Designing a nanobody against an archaeal MazF protein

The target is a MazF protein from Euryarchaeota, a member of a well-known toxin family. The site combines a stretch of helix with neighbouring loops and a little strand.

Target sequence: MTRGDIWLVDLTDAKGHEQRGTRPAIVVGGANGLTLVVPLTSTMSSARFSHTCIISPTRHNGLDVDSVALVFQIVALDRARFRHRIGAVGEPHRLAIVALIRDLLGLD

Starting nanobody: EVQLVESGGGLVQPGGSLRLSCAASGFTFSKSVMSWVRQAPGKGLEWIGRIYRSGITQYNPSLKSLVTISRDNSKNTLYLQMNSLRAEDTATYYCAREELILRGIILLQGKQKIYWGQGTTVTVSS

Backbone model:
């Protein structure tokens, strides 16, 4: 797994406002056997919230429909939750997501 | 106290351009997420876009080609540049500060507190 990869991940145990079910997610980091991801949703109204980023399908990212990266729902997952890789985000989207993570954390 | 004061509204001809300003005070402007929202007569609020502390912008896809949001942190001022204006762009335009409220350990219930400006009216008419 490499930063920028999009994997289908199992979020079955999610509760409340967390994303549930099997979802695409963008790999953004990892440590200690866990992989940090940003989940994607096809619910486009989510793009109204701060710390989100619209990701449109490309030849290389494996998405079928416009999706919203929910940066504010960044989460660390065990490898057992990762089903298979479907593609990768291009550099513009990867850089945009990193900038939103930095803002979320209060980093300059 | 957070204060946001918009200016630069007025009458403009179709096809014209206009730059709105929002003077901000009462918070650390350079570390804030700022946005523009509009409300056409008789319609609901329509989000235009936002700008993050880093200068990264996000726009409503239906407006992306018509607007540019910028900030000048040395002047505590947010800007909205609008081009190729049409009658449908007639609205009251609001500056807003979006503050993400952190609850406990995680932002999973992500609530935003929105601080609104007074609004400035733009009329696009021959």
């Amino acid at each position: 797994m490499t930063r920028g990869d999009i994997w289908l991940v199992d979020l079955t145990d999610a509760k409340g406002h967390e994303q549930r079910g099997t979802r695409p997610a963008i790999v953004v980091g990892g440590a200690n056997g866990l992989t940090l991801v940003v989940p994607l949703t096809s619910t486009m109204s989510s793009a109204r919230f701060s710390h989100t980023c619209i990701i449109s399908p490309t030849r290389h990212n494996g998405l079928d429909v416009d999706s919203v990266a929910l940066v504010f729902q960044i989460v660390a997952l065990d490898r057992a939750r990762f089903r298979h890789r479907i593609g990768a985000v291009g550099e513009p989207h990867r850089l945009a997501i990193v900038a939103l993570i930095r803002d979320l954390l209060g980093l300059d | 106290e957070v204060q946001l004061v918009e200016s630069g509204g007025g009458l403009v001809q179709p096809g014209g351009s206009l730059r709105l300003s929002c003077a901000a005070s009462g918070f650390t402007f350079s570390k804030s997420v700022m946005s523009w929202v509009r409300q056409a007569p008789g319609k609901g609020l329509e989000w235009i876009g936002r700008i993050y502390r880093s200068g990264i912008t996000q726009y409503n896809p239906s407006l992306k080609s018509l607007v540019t949001i910028s900030r000048d942190n040395s002047k505590n001022t947010l800007y909205l540049q609008m081009n190729s204006l049409r009658a449908e762009d007639t609205a009251t335009y609001y500056c807003a500060r979006e503050e993400l409220i952190l609850r406990g350990i995680i932002l999973l219930q992500g609530k935003q507190k929105i601080y609104w400006g007074q609004g400035t009216t733009v009329t696009v008419s021959s």

Every structure and binding outcome here comes from a prediction model, and none is measured. Numbering runs sequentially along each chain, without an antibody scheme. Each mutant is compared with the baseline, meaning the best design so far.

At the start, the nanobody's CDR2 spans the target's Arg48 to Thr52 segment and the helix carrying Ala99, Leu100 and Asp103. In CDR3, Gln112 hydrogen-bonds to target Ser50, while Leu108 and Gln109 touch target Glu18 and His17.

Mutant 1 is R50T. Binder Arg50, in CDR2, hydrogen-bonds to the backbone of target Arg48 and Phe49 and rests against Ser50. Predicted binding is weaker. No reliable pose emerges, so the new contacts are unknown, but threonine is probably too short to reach that backbone.

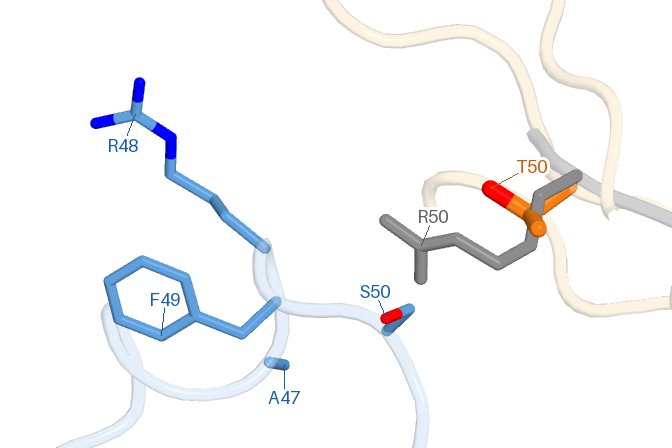
R50T laid onto the earlier pose, with the old side chain in gray, the new one in orange and target Ala47 to Ser50 in blue. Only one of the repeated predictions is pictured each time, with dashes for its possible hydrogen bonds; the discussion ignores those that don't recur across predictions.

Mutant 2, E98D, shortens a CDR3 glutamate that only grazes target Ser50. It is inferior by the score, and its placement is uncertain. So faint a contact hardly explains the loss; Glu98 may help shape the binder's own loop.

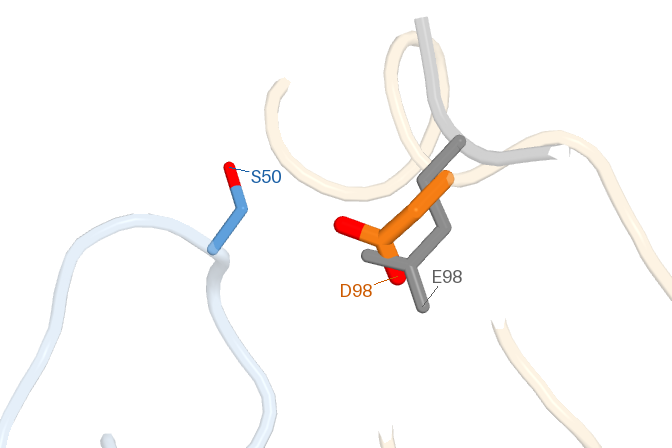
E98D beside target Ser50.

Mutant 3 is R50L+R53K. Along with Arg50, it replaces CDR2 Arg53, which touches target Asp103 and Gly106 and bonds to the latter's backbone. The pair weakens predicted binding and leaves no dependable pose. Leucine's side chain cannot donate hydrogen bonds, a plausible cause, although either edit could be responsible.

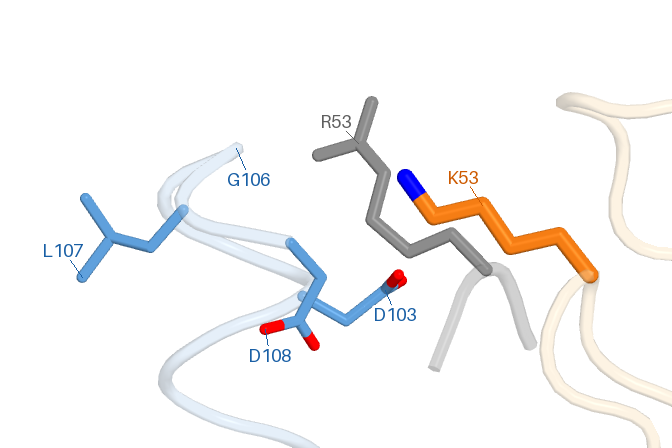
R53K near target Asp103, Gly106, Leu107 and Asp108.

Mutant 4 is Y52F. Tyr52, in CDR2, sits among target Ser50, His51, Leu100 and Asp103 and hydrogen-bonds to the His51 backbone. Predicted binding is far weaker, and the nanobody cannot be placed with confidence. Phenylalanine lacks only the hydroxyl, which suggests that this group anchors the ring between the target's loop and helix.

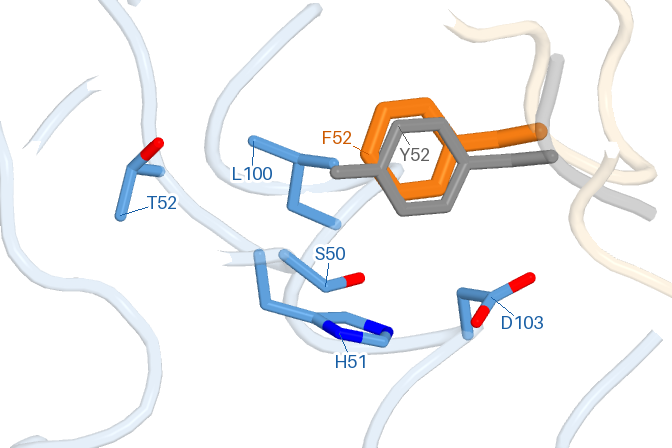
Y52F among target Ser50, His51, Thr52, Leu100 and Asp103.

Mutant 5 is I56F+I106N. Ile56 in CDR2 touches target Ala99, while Ile106 in CDR3 has no lasting target contact. This design is superior by the score and becomes the baseline. Phe56 covers target Ala96, Ala99 and Leu100, whereas Asn106 makes no steady contact at this stage. Small alanines leave room on a helix for a broad nonpolar ring, so Phe56 is the likelier contributor, though the pair does not prove it.

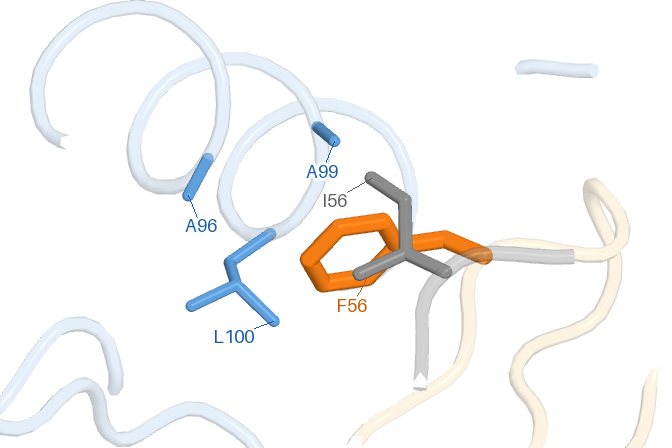
I56F beside target Ala96, Ala99 and Leu100.

Mutant 6 is S54G+L107G. CDR2 Ser54 has no consistent partner on the target, and CDR3 Leu107 just brushes target Phe72. Predicted binding is essentially unchanged, so the baseline stays. Neither glycine holds a contact, and there was apparently little to lose.

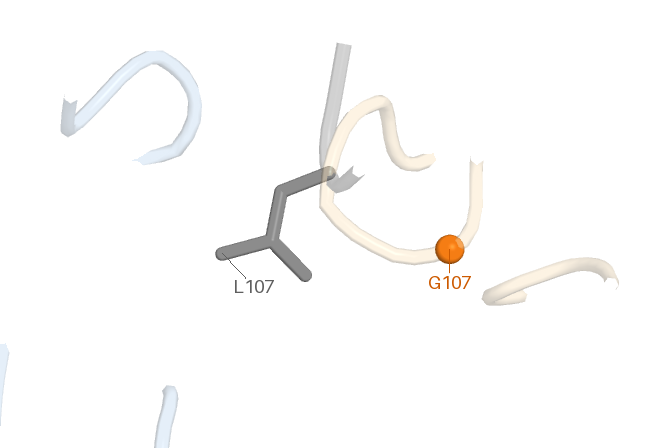
L107G, with the old binder laid onto the new pose and no target residue close enough to draw.

Mutant 7, G110A, adds a methyl group at a CDR3 position with no regular target contact. Predicted binding is stronger, and the edit is carried forward. Ala110 lightly touches target Phe72. That small nonpolar contact may help, as may alanine's narrower range of backbone shapes, which can reduce the cost of ordering a loop.

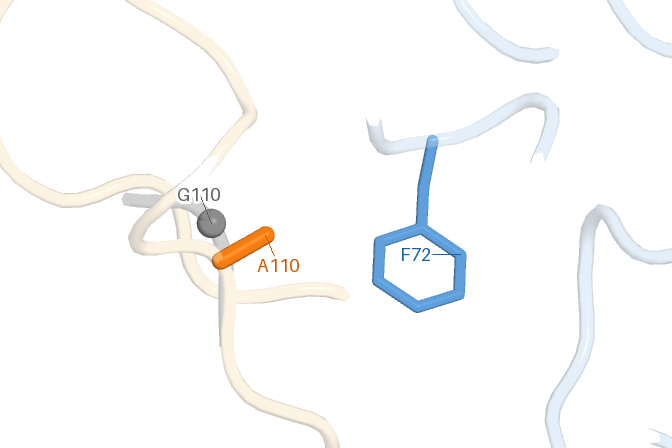
G110A beside target Phe72.

Mutant 8 applies S54G+L107G to the baseline containing Ala110. Here binder Ser54 grazes target Asp103, and binder Leu107 lies against target Phe72. The result is superior by the score, and both edits are kept. Gly54 brushes target Asp108, and Gly107 brushes target Phe72 and Gln73. These light contacts do not explain the gain. Perhaps glycine lets the Ala110 loop settle differently; in any case, the same edits can fare differently on different backgrounds.

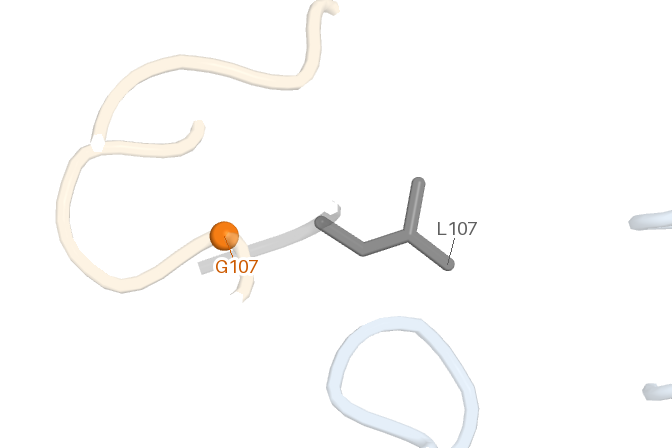
L107G, with the previous binder overlaid on the new pose and no target residue within drawing range.

Mutant 9 is G54R, at the CDR2 glycine that skims target Asp108. It is about level by the score, so Gly54 stays. Arg54 touches target Arg102 and Asp108 and bonds to the Asp108 backbone. Repulsion between the two arginines may cancel what the added contacts offer.

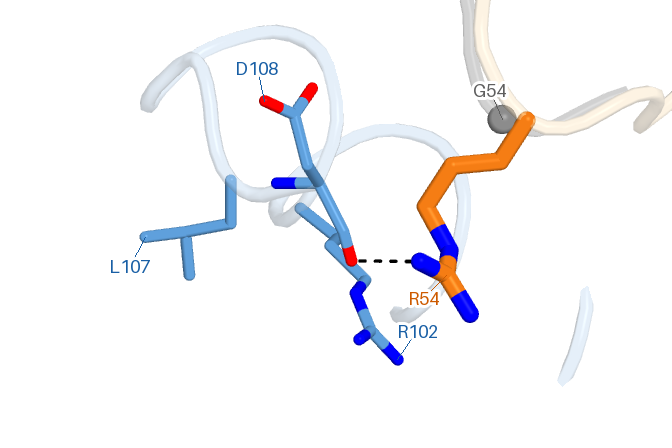
G54R near target Arg102, Leu107 and Asp108.

Mutant 10 is R50K+G107N. In this baseline, binder Arg50 bonds to the target's Arg48 backbone and touches Ser50, while binder Gly107 grazes target Phe72 and Gln73. Predicted binding is much weaker, with no trustworthy pose. Lysine keeps the charge but lacks arginine's flat array of hydrogen-bond donors, and asparagine restricts the backbone more than glycine does. Either could matter.

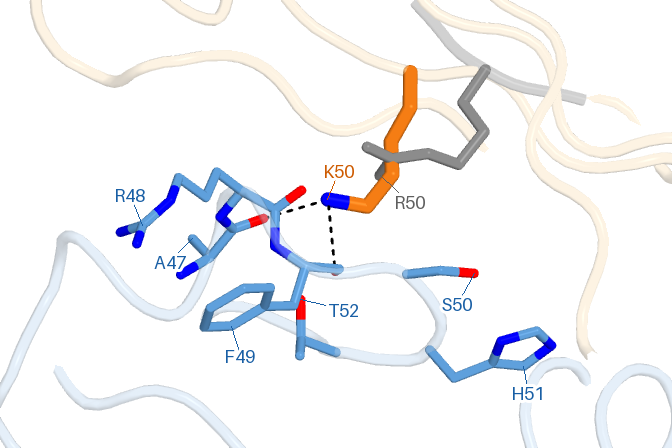
R50K beside target Ala47 to Thr52.

Mutant 11, I105L+G107V, alters two CDR3 residues: Ile105, in faint contact with target Ala14, and Gly107, near target Phe72 and Gln73. By the score it is inferior. Leu105 has no steady partner, Val107 leans on target Phe72, and binder Gln112 loses its close fit against target Ser50. A contact gained in one part of the loop may be disturbing another.

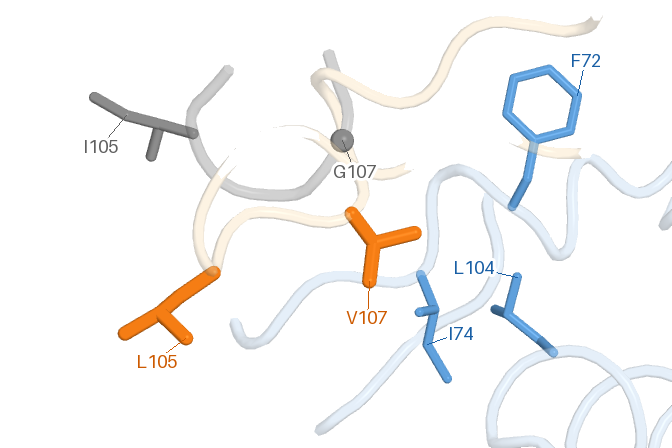
I105L+G107V with target Phe72, Ile74 and Leu104, the old binder laid onto the new pose.

Mutant 12 is Y52L, replacing the tyrosine that bonds to the target's His51 backbone and reaches its helix. It is far inferior by the score, and the pose is unresolved. Leucine, like phenylalanine, is nonpolar, which supports the idea that this position needs its hydrogen bond as well as bulk.

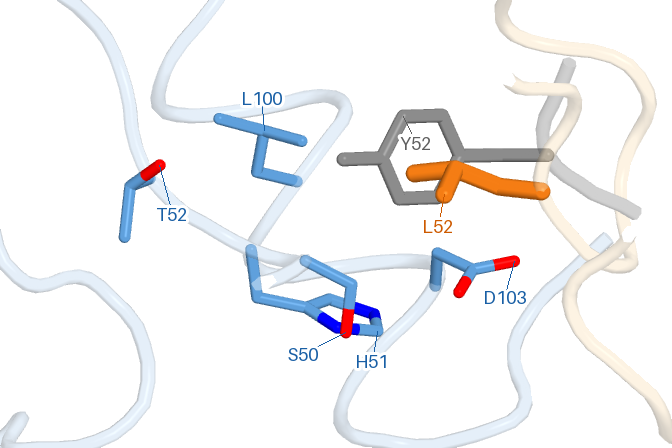
Y52L among target Ser50, His51, Thr52, Leu100 and Asp103.

Mutant 13, R50N, exchanges the arginine at target Arg48 and Ser50 for a short amide. Predicted binding is far weaker. Asn50 only skims target Phe49 and Ser50. Binder Arg53 loses contact with target Gly106, binder Leu100 leaves target His51, and Gln112 loses its bond to the target's Ser50 backbone. Binder Glu98 now bonds to that backbone and binder Pro61 touches target Ile54, evidently without compensating. Arginine's reach seems to help seat the wider interface.

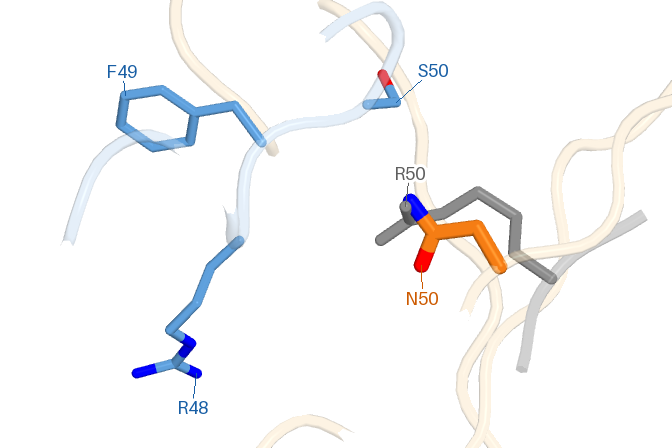
R50N beside target Arg48, Phe49 and Ser50.

Mutant 14 is R50L+A110M. Binder Arg50 holds the target's Arg48 backbone, and Ala110 now sits against target Phe72. The design is greatly inferior by the score and has no credible pose. Losing arginine's hydrogen bonding fits the earlier results, though methionine could also crowd Phe72.

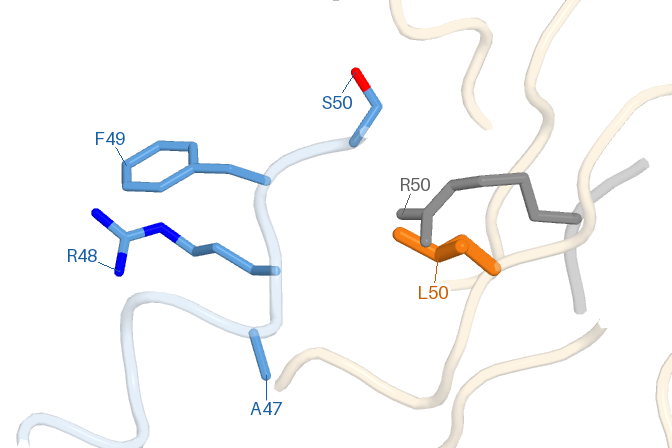
R50L beside target Ala47 to Ser50.

Mutant 15 is L100I+G107Y. The binder's Leu100, in CDR3, nestles among target Phe49, His51 and Phe72, while Gly107 grazes target Phe72 and Gln73. Predicted binding comes out much weaker. Ile100 touches target Ser50 instead, Tyr107 finds no stable contact, and binder Gln112 loses its packing and backbone bond with Ser50. Isoleucine branches nearer the backbone and may fit these rings poorly, but the bulky tyrosine could also distort the loop.

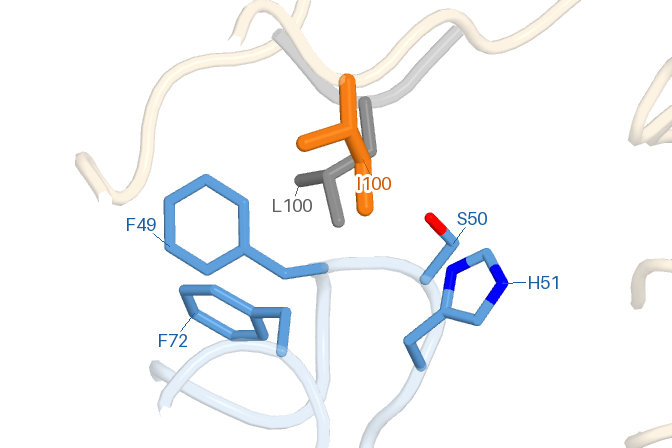
L100I among target Phe49, Ser50, His51 and Phe72.

Mutant 16, R50Y, puts an aromatic ring in place of the arginine contacting target Arg48 and Ser50. By the score it is far inferior. Tyr50 bonds to the backbone of both and lies along target Arg48 to Ser50, but the pose shifts. Binder Trp47 gains contact with target Ala47 and Arg48, and Arg53 forms a salt bridge with target Asp108. Meanwhile binder Leu100 leaves target His51 and Phe72, and binder Leu102 also leaves Phe72. The local gains probably cost more valuable CDR3 packing.

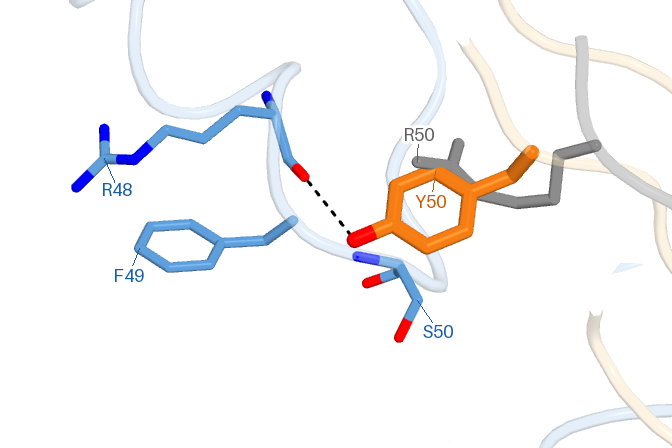
R50Y beside target Arg48, Phe49 and Ser50.

Mutant 17 is F56I+I105V. Binder Phe56 covers target Ala96, Ala99 and Leu100, and Ile105 brushes target Ala14. Predicted binding is weaker. Ile56 reaches only Ala99 and Val105 has no lasting contact, although binder Arg53 gains packing against target Asp103. Reduced coverage of the helix is a likely cause, but the two edits are not separated.

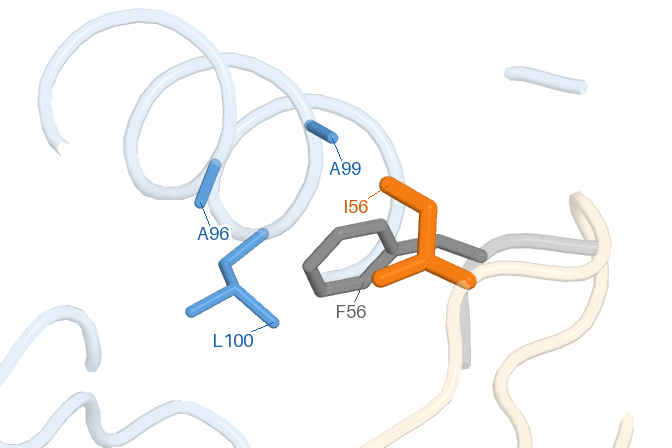
F56I beside target Ala96, Ala99 and Leu100.

Mutant 18, F56N, changes only the ring lying on those three helix residues. It is inferior by the score. Asn56 scarcely reaches target Ala99, and binder Arg53 again settles against target Asp103. This isolates position 56 and suggests that the patch prefers a large nonpolar side chain.

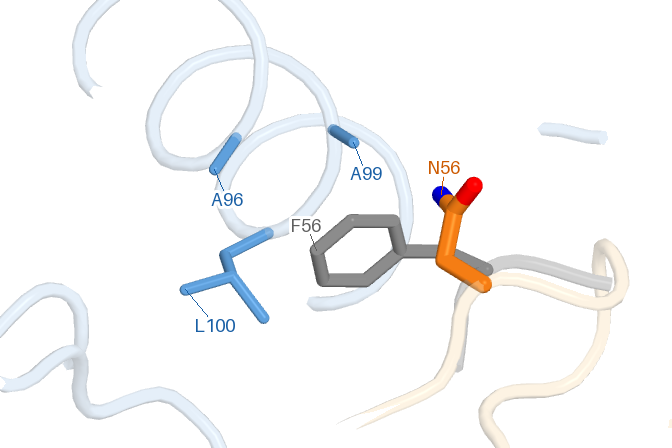
F56N beside target Ala96, Ala99 and Leu100.

The best design overall is mutant 8, which carries S54G+I56F+I106N+L107G+G110A relative to the start. Its predicted binding is far stronger than the starting nanobody's, and its interface is modelled with confidence.

Final sequence: EVQLVESGGGLVQPGGSLRLSCAASGFTFSKSVMSWVRQAPGKGLEWIGRIYRGGFTQYNPSLKSLVTISRDNSKNTLYLQMNSLRAEDTATYYCAREELILRGINGLQAKQKIYWGQGTTVTVSS

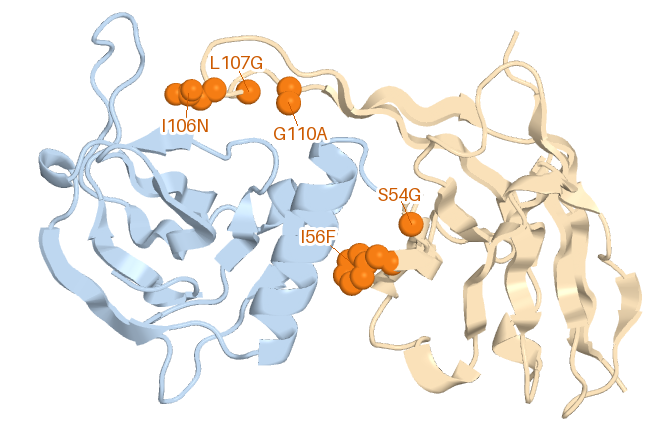
The whole final complex, with the target in pale blue, the binder in pale orange and side chains that differ from the start as orange spheres.

For this target, the predictions favor hydrogen bonds to the backbone of its Arg48 to Thr52 segment. Binder Arg50 and Tyr52 have the best support, since every mutant replacing either is inferior by the score. Binder Gln58 and Gln112 add bonds to target Thr52 and Ser50 respectively, and Arg53 forms a salt bridge with target Asp103, though none of these three is tested alone.

On either side, the predictions favor nonpolar packing: phenylalanine at binder position 56 on the target helix, and binder Leu100, Leu102 and a small Ala110 around target Phe72. Binder Asn106 touches target Val75 in the final model, but its own contribution is unknown. Glycines at binder positions 54 and 107 help as a pair once Ala110 is present, and glutamate is preferred to aspartate at 98. The predictions argue against removing the Tyr52 hydroxyl, shrinking Phe56, or trading Arg50 for contacts that pull CDR3 off the target's aromatic residues. Enlarging Gly107 again also looks risky, although it is only tried alongside other edits.